The target is an IclR family transcriptional regulator from Burkholderiales.

Target sequence: MQTDPPSSTPRTLLKGLNVLSLLRASAPAGLGATEVAARTGLDRVNVQRLFLALEASGWVRRNKAGKRFFAGDDADRMQASLWTPPDVSQDLIVAAIEGMRRLARQLGDAVFLIGRDGTESVGIHREIGDYPMQILASHAGKRHPLGVGSAGMALLSALPDAEARAVVKANSPRLEEYGGISAEMIDRLRLNTRQRGYAVMQNYAVSGALGVGCALTRADGTPVLAMSVSAITDRMPIARQAETARLLRRELDGLKSFLD

Starting minibinder: MRYEGPNLSVYFDESSNKVYVKYEGSSAVVTLDDDDDLVSVELKGKFKGRKVTAVDYDDYIDVYLTNKKSGSQILVRFPKDDD

Modelled complex:
């Protein structure tokens, strides 16, 4: 005879979280009730009930036909809360996201918040603008070698030269995976970024796209976070790159009060 | 359902359930069935080789063109309006 866990175990919550995790993993394709039932071992009626609850709370959306289900915008915020850089307060992250929403509305383009974990950049959050074509260079939890992408380049460029070169050297074997990127190119872009005061990376993530990124640094110069904007290149003439950088800097400077 | 800009054209044909995207000589034609499942995809130019996911929501249509190696995405989204 097999006994269940104590009655205090919140089994319905655990089932709902499992369903949500599957939907997040399936993004952007989504899953239907039959497919979720098969993967979770839940019966279809139970899956439908969980979908209704998750949809009512805003964590799940369905397509027009009503047959496929997707993690909603709130699931993206939940993922962002799972990882943040060390010594970064939740209040700073919340304020940063509010700034990202302002920029996305003002610019119409996608905005990204990125942190550093060792030799990697890690996506924290993204906001989608209202221009019909959005360049989604990253997402929450996405990892790249530091310097691959404009936000990561801004973080790398804020490091002392010796440390930055060590990071590039450690990442060098992985750069083959990102076609057209070499350690020499990363180092050249890093030095250009230091001189200009913001990062610009073109055609890296998507052919015909361009990213602009800036880093938030502590008083001692240590990079903490970066924020970036990605768009199709036609939307990013040099004057707009500079304007975008100024707007990013203004939002990041407003976050300095959250740093010690 | 149509957006026309200098270098981007997006059109959803409800009668054939097709999404058309054209950007600087690149194009995608995405056909959905009645359940909003992907039936066919034709990709040209810079879009070739990408994984395509399309979703028809109540309030907008999304087409994702995903780089299979990097996972980075192009999202084409247009809202549905009553015209």
């Amino acid at each position: 005879m097999q006994t269940d866990p104590p009655s205090s175990t919140p089994r319905t919550l655990l089932k709902g979280l499992n369903v949500l995790s599957l939907l997040r993993a399936s993004a952007p394709a989504g899953l239907g009730a039959t497919e979720v039932a098969a993967r979770t071992g839940l019966d279809r009626v139970n899956v439908q009930r969980l979908f209704l609850a998750l949809e009512a709370s805003g964590w799940v959306r369905r397509n027009k036909a009503g047959k496929r289900f997707f993690a909603g915008d709130d699931a993206d915020r939940m993922q962002a809360s799972l990882w943040t850089p060390p010594d970064v307060s939740q209040d700073l992250i919340v304020a940063a996201i509010e700034g990202m929403r302002r920029l996305a509305r003002q610019l119409g383009d996608a905005v990204f918040l990125i942190g550093r974990d060792g030799t990697e950049s890690v996506g924290i959050h993204r906001e989608i603008g209202d221009y019909p074509m959005q360049i989604l260079a990253s997402h929450a939890g996405k990892r790249h070698p530091l310097g691959v992408g404009s936000a990561g380049m801004a973080l790398l460029s804020a490091l002392p030269d010796a440390e930055a070169r060590a990071v590039v050297k450690a990442n060098s074997p992985r750069l083959e995976e990102y076609g057209g990127i070499s350690a020499e190119m990363i180092d050249r872009l890093r030095l250009n970024t230091r001189q200009r005061g913001y990062a610009v990376m073109q055609n890296y993530a998507v052919s015909g796209a361009l990213g602009v990124g800036c880093a938030l640094t502590r008083a001692d110069g240590t990079p903490v976070l970066a924020m970036s904007v990605s768009a199709i290149t036609d939307r990013m003439p040099i004057a707009r790159q500079a304007e975008t950088a100024r707007l990013l800097r203004r939002e990041l400077d407003g976050l300095k009060s959250f740093l010690d | 359902m149509r957006y026309e800009g200098p270098n981007l054209s997006v059109y959803f044909d409800e009668s054939s359930n097709k999404v058309y995207v054209k950007y600087e000589g690149s194009s995608a034609v995405v056909t959905l069935d009645d359940d909003d499942d992907l039936v066919s995809v034709e990709l040209k130019g810079k879009f070739k080789g990408r994984k395509v996911t399309a979703v028809d929501y109540d309030d907008y249509i999304d087409v994702y063109l995903t780089n299979k190696k990097s996972g980075s995405q192009i999202l084409v989204r247009f809202p549905k309006d009553d015209d």

All structures here, and all gains or losses in binding, are computed rather than measured.

Design 1 makes I74T and R77G in the starting binder and scores far below it. In the baseline, strand residue I74 rests against target M133 and V206, and R77 pairs its backbone with target P132. The mutant cannot be placed reliably. Threonine offers less hydrophobic surface and glycine may loosen the strand, so either could be responsible. Neither is kept.

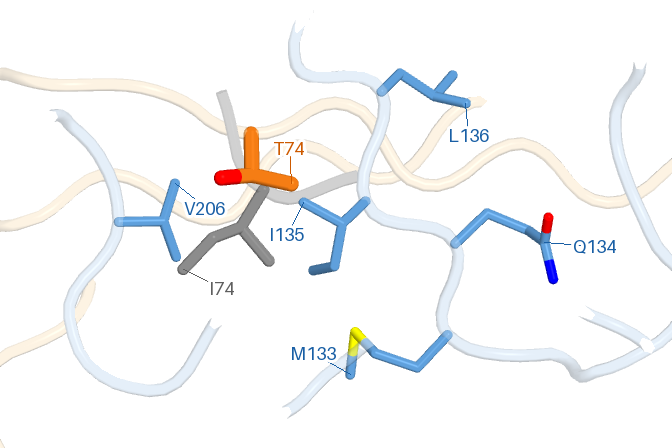
I74T, with the old side chain in gray, the new in orange, and target M133, I135, V206 and their neighbors in blue. Each close-up shows one of several predicted models, with close polar atoms joined by dashes; the description keeps to bonds found in a majority of the models.

Design 2 combines D56E, Q73Y and L75N, and predicted affinity falls sharply. The original residues form backbone hydrogen bonds with target K64, L136 and Q134, respectively, and L75 also lies against target I128 and L136. No dependable complex emerges. Polar asparagine plausibly suits that hydrophobic patch poorly, though its effect is not isolated. The baseline stands.

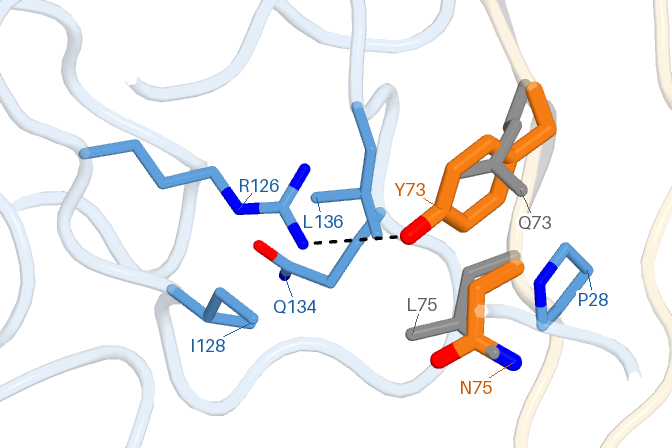
Q73Y and L75N near target R126, I128, Q134 and L136.

With V10M and K46Q, design 3 has improved predicted binding. V10 has no consistent partner, whereas the longer methionine reaches from its strand to target P132. In a binder loop, Q46 retains lysine's contact with target S207 and adds a hydrogen bond to that residue's backbone. Either gain could matter, and both mutations enter the baseline.

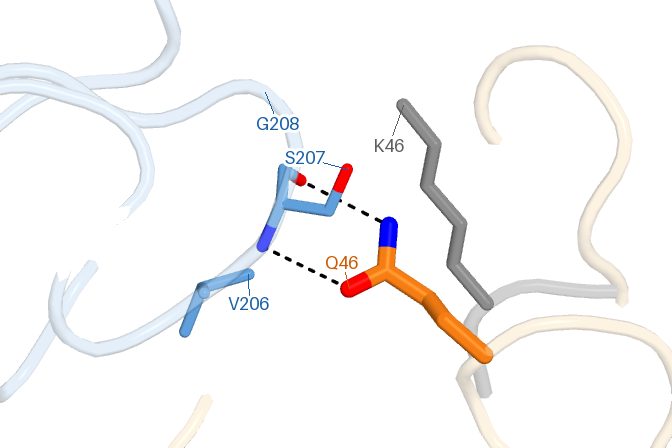
K46Q beside target V206, S207 and G208.

Design 4, M10F with D56K, is predicted to be deleterious. Phenylalanine still meets target P132, but binder Y3 loses target Y131 and P132. On another strand, K56 gives up aspartate's packing and backbone pairing with target K64, perhaps because the lysines repel. Both mutations are dropped.

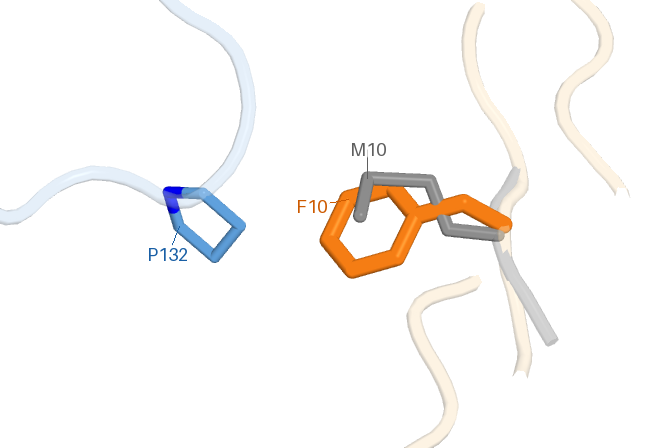
M10F at target P132, with the old binder superimposed on the new pose.

Design 5 introduces D36Y and I74F and is less likely to bind, by the model. Loop residue D36 hydrogen-bonds to the backbone of target A65, while tyrosine finds no lasting contact. F74 keeps target M133 and V206 and adds I135, but binder D59 and Y60 lose their polar links to target R61. The extra packing apparently cannot offset these losses, and the baseline is retained.

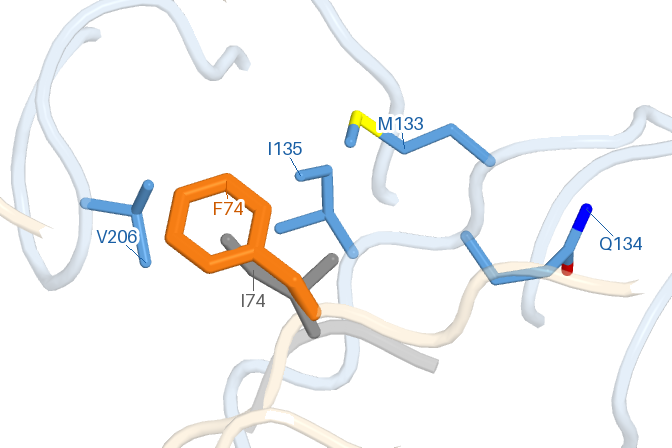
I74F among target M133, Q134, I135 and V206.

In design 6, the mutations are P6K and V76N, and predicted affinity rises. Loop position 6 only grazes target D234 before and after. Strand position 76 stays at the fringe of target P132 and now brushes M133. These marginal contacts do not explain the gain, which may be indirect: binder M1 reaches target P132, the backbone of binder N7 bonds to target D234, and binder D36 switches its hydrogen bond from target A65 to N63. Both mutations carry forward.

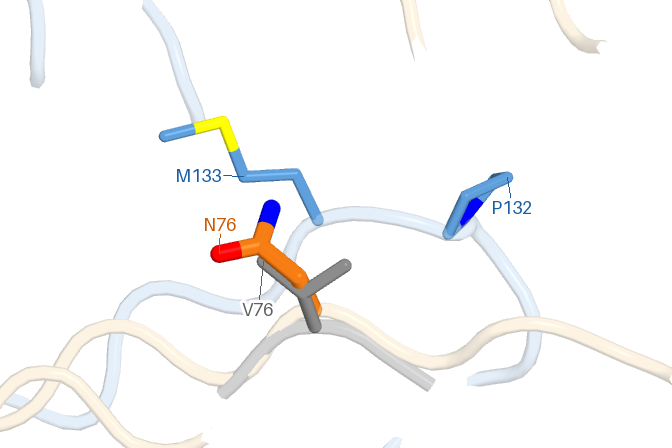
V76N next to target P132 and M133.

Design 7 pairs L8A with D58P and scores far below the baseline. From its strand, L8 spans target Y131, M133 and I232, of which alanine keeps only M133. Loop position 58 remains peripheral, near target K64. Lost hydrophobic packing is a likely cause, although proline could also distort the loop. The pair is discarded.

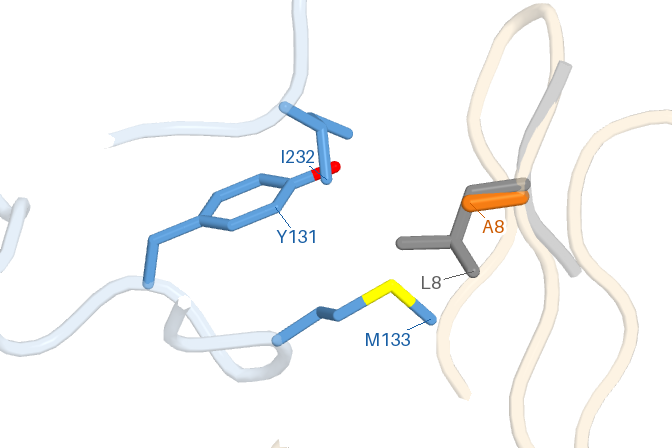
L8A facing target Y131, M133 and I232.

Design 8 carries M10Q and R50K, and predicted binding is greatly reduced. Glutamine still contacts target P132, but is a more polar partner for its ring than methionine. Loop residue R50 hydrogen-bonds to the backbone of target A205, which lysine scarcely reaches. The binder also shifts on the target, possibly through either change. Neither is adopted.

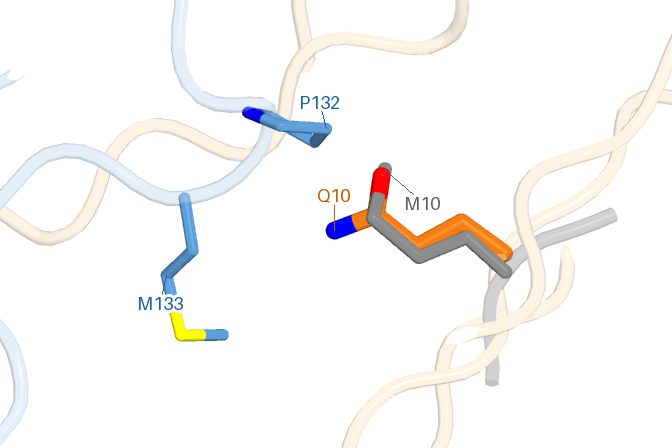
M10Q near target P132 and M133, with the old binder overlaid on the new pose.

Q46E and S70Y, in design 9, are together predicted to be strongly deleterious. In the baseline loops, Q46 bonds to the backbone of target S207, and the backbone of S70 bonds to target K142. The mutant's placement is too uncertain to read contacts from. Glutamate lacks glutamine's side-chain hydrogen-bond donor, and tyrosine may be too bulky. The baseline stays.

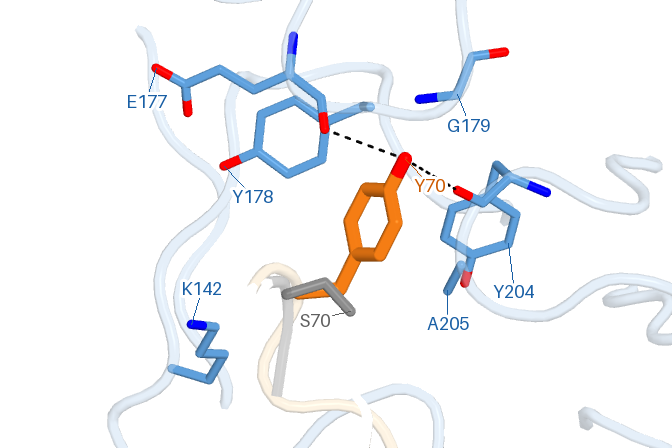
S70Y amid target K142, Y178, Y204 and A205.

Design 10 makes Y23F, Y57F and S70T and scores above the baseline. Strand residue F23 gives up tyrosine's hydrogen bond to the backbone of target G208 but still sits against M133, G208 and I232, suggesting the hydroxyl is dispensable. In the loops, F57 keeps target R61, R62 and F70 and adds N63, while T70 preserves its backbone bond to target K142 and gains packing against Y178. The credit cannot be divided, and all three join the baseline.

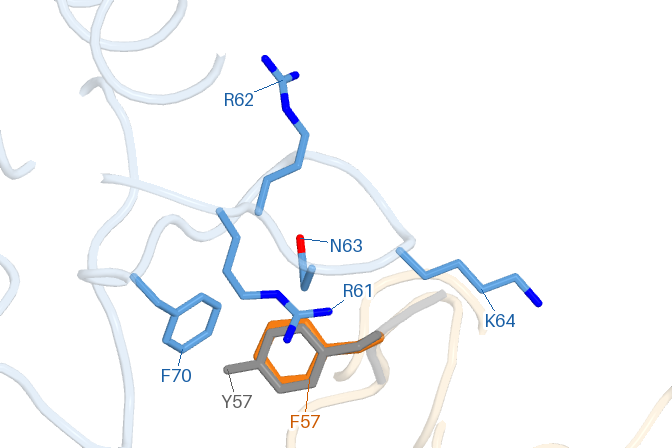
Y57F alongside target R61, R62, N63 and F70.

Design 11 tests D35W and R77W, and predicted affinity drops steeply. W77 keeps the backbone pairing with target P132 and adds contacts along target D130 to P132. However, loop residue W35 loses aspartate's salt bridge to target K67, and neighboring D36 lets go of target N63 and R68. Disrupting this acidic loop may outweigh the new packing. Neither mutation is kept.

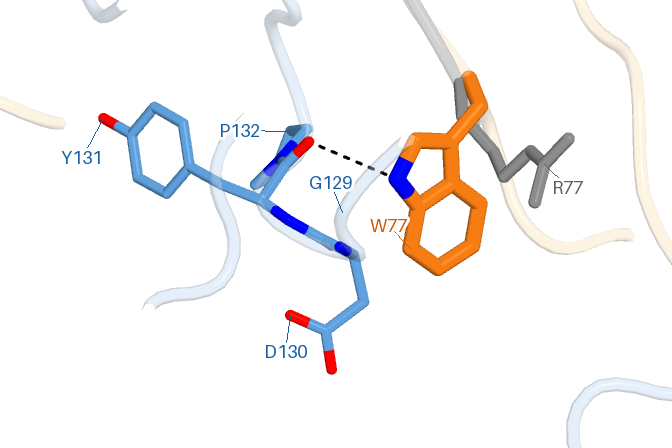
R77W by target D130, Y131 and P132, with the old binder aligned to the new pose.

With D56E and Y64R, design 12 is much less likely to bind, by the model. E56 preserves the backbone pairing with target K64 and adds a salt bridge. Binder Y64, on a strand, lies against target P28 and L136. Arginine keeps only P28 and brings positive charge near target R126, making it the more obvious suspect, though D56E is never tested alone. The baseline holds.

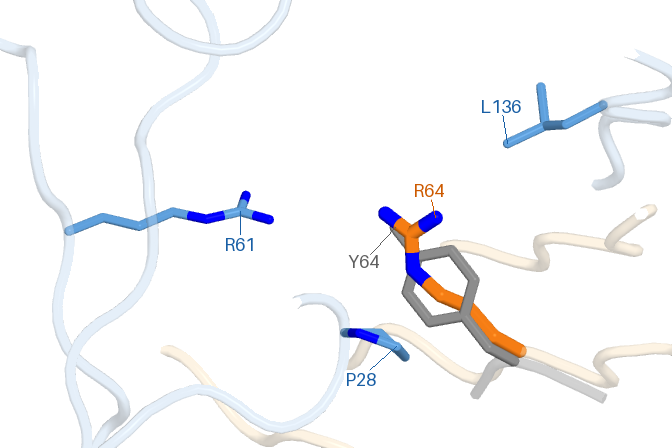
Y64R near target P28, R61 and L136.

Design 13, Y64L with R77F, scores far below the baseline. Leucine loses target P28 and hardly reaches L136. F77 keeps its backbone pairing and gains packing on target I128, P132 and Q134, but the binder moves and its D35 separates from target K67. Position 64 may need tyrosine's reach, or a ring at 77 may displace the binder. Both are set aside.

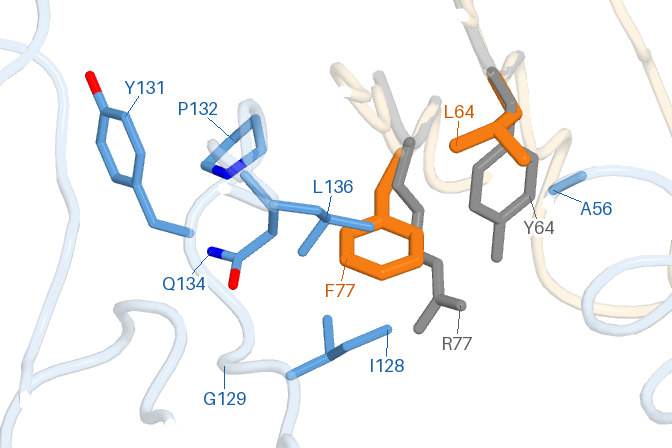
R77F and Y64L with target I128, P132, Q134 and L136, the old binder superimposed on the new pose.

Design 14 introduces F23S and K80F, and predicted binding is sharply reduced. Where F23 covers target M133, G208 and I232, serine only skims M133. Loop residue F80 removes a like-charge approach to target K64 but finds no stable partner. Losing the ring at 23 probably dominates, and neither mutation is retained.

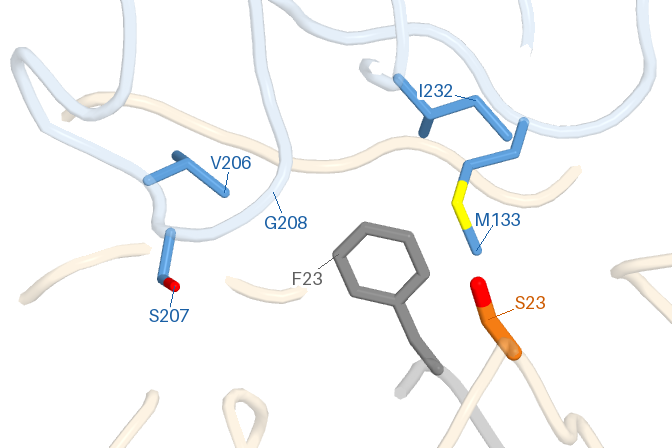
F23S opposite target M133, G208 and I232.

The best overall is design 10, which scores far above the start and carries P6K, V10M, Y23F, K46Q, Y57F, S70T and V76N.

Final sequence: MRYEGKNLSMYFDESSNKVYVKFEGSSAVVTLDDDDDLVSVELKGQFKGRKVTAVDFDDYIDVYLTNKKTGSQILNRFPKDDD

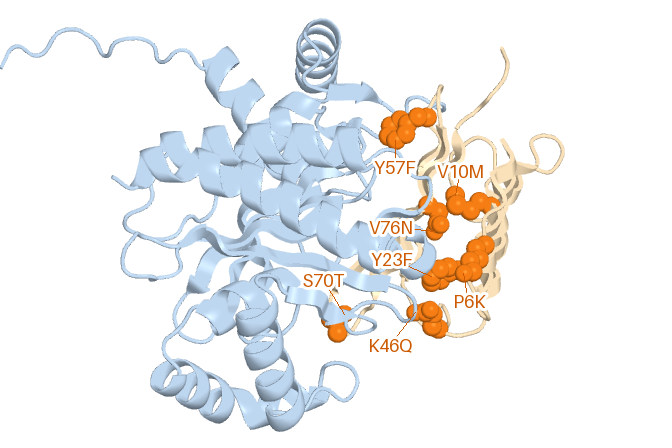
The final complex, with the target in pale blue, the binder in pale orange, and side chains that differ from the start as orange spheres.

The predictions favor a binder whose strand at Q73, L75 and R77 pairs with the backbone of target L136, Q134 and P132, surrounded by hydrophobic side chains. Aliphatic L8, I74 and L75, flexible M10, and aromatic F23 and Y64 cover the target surface around P132, M133, L136 and I232. At the target's basic patch of R61, K64, K67 and R68, they favor aspartates at binder positions 35, 36, 56 and 59, with a ring at 57 against target F70. A hydrogen-bond donor at binder position 46 and a small residue at 70 appear to suit the loops.

Because mutations always come in groups, these preferences are inferences. The predictions argue against shrinking the hydrophobic anchors or making them polar, placing positive charge at binder positions 56 or 64, and replacing the loop aspartates with aromatics. Large rings at binder positions 74 or 77 add local packing, yet appear only in designs with reduced predicted binding.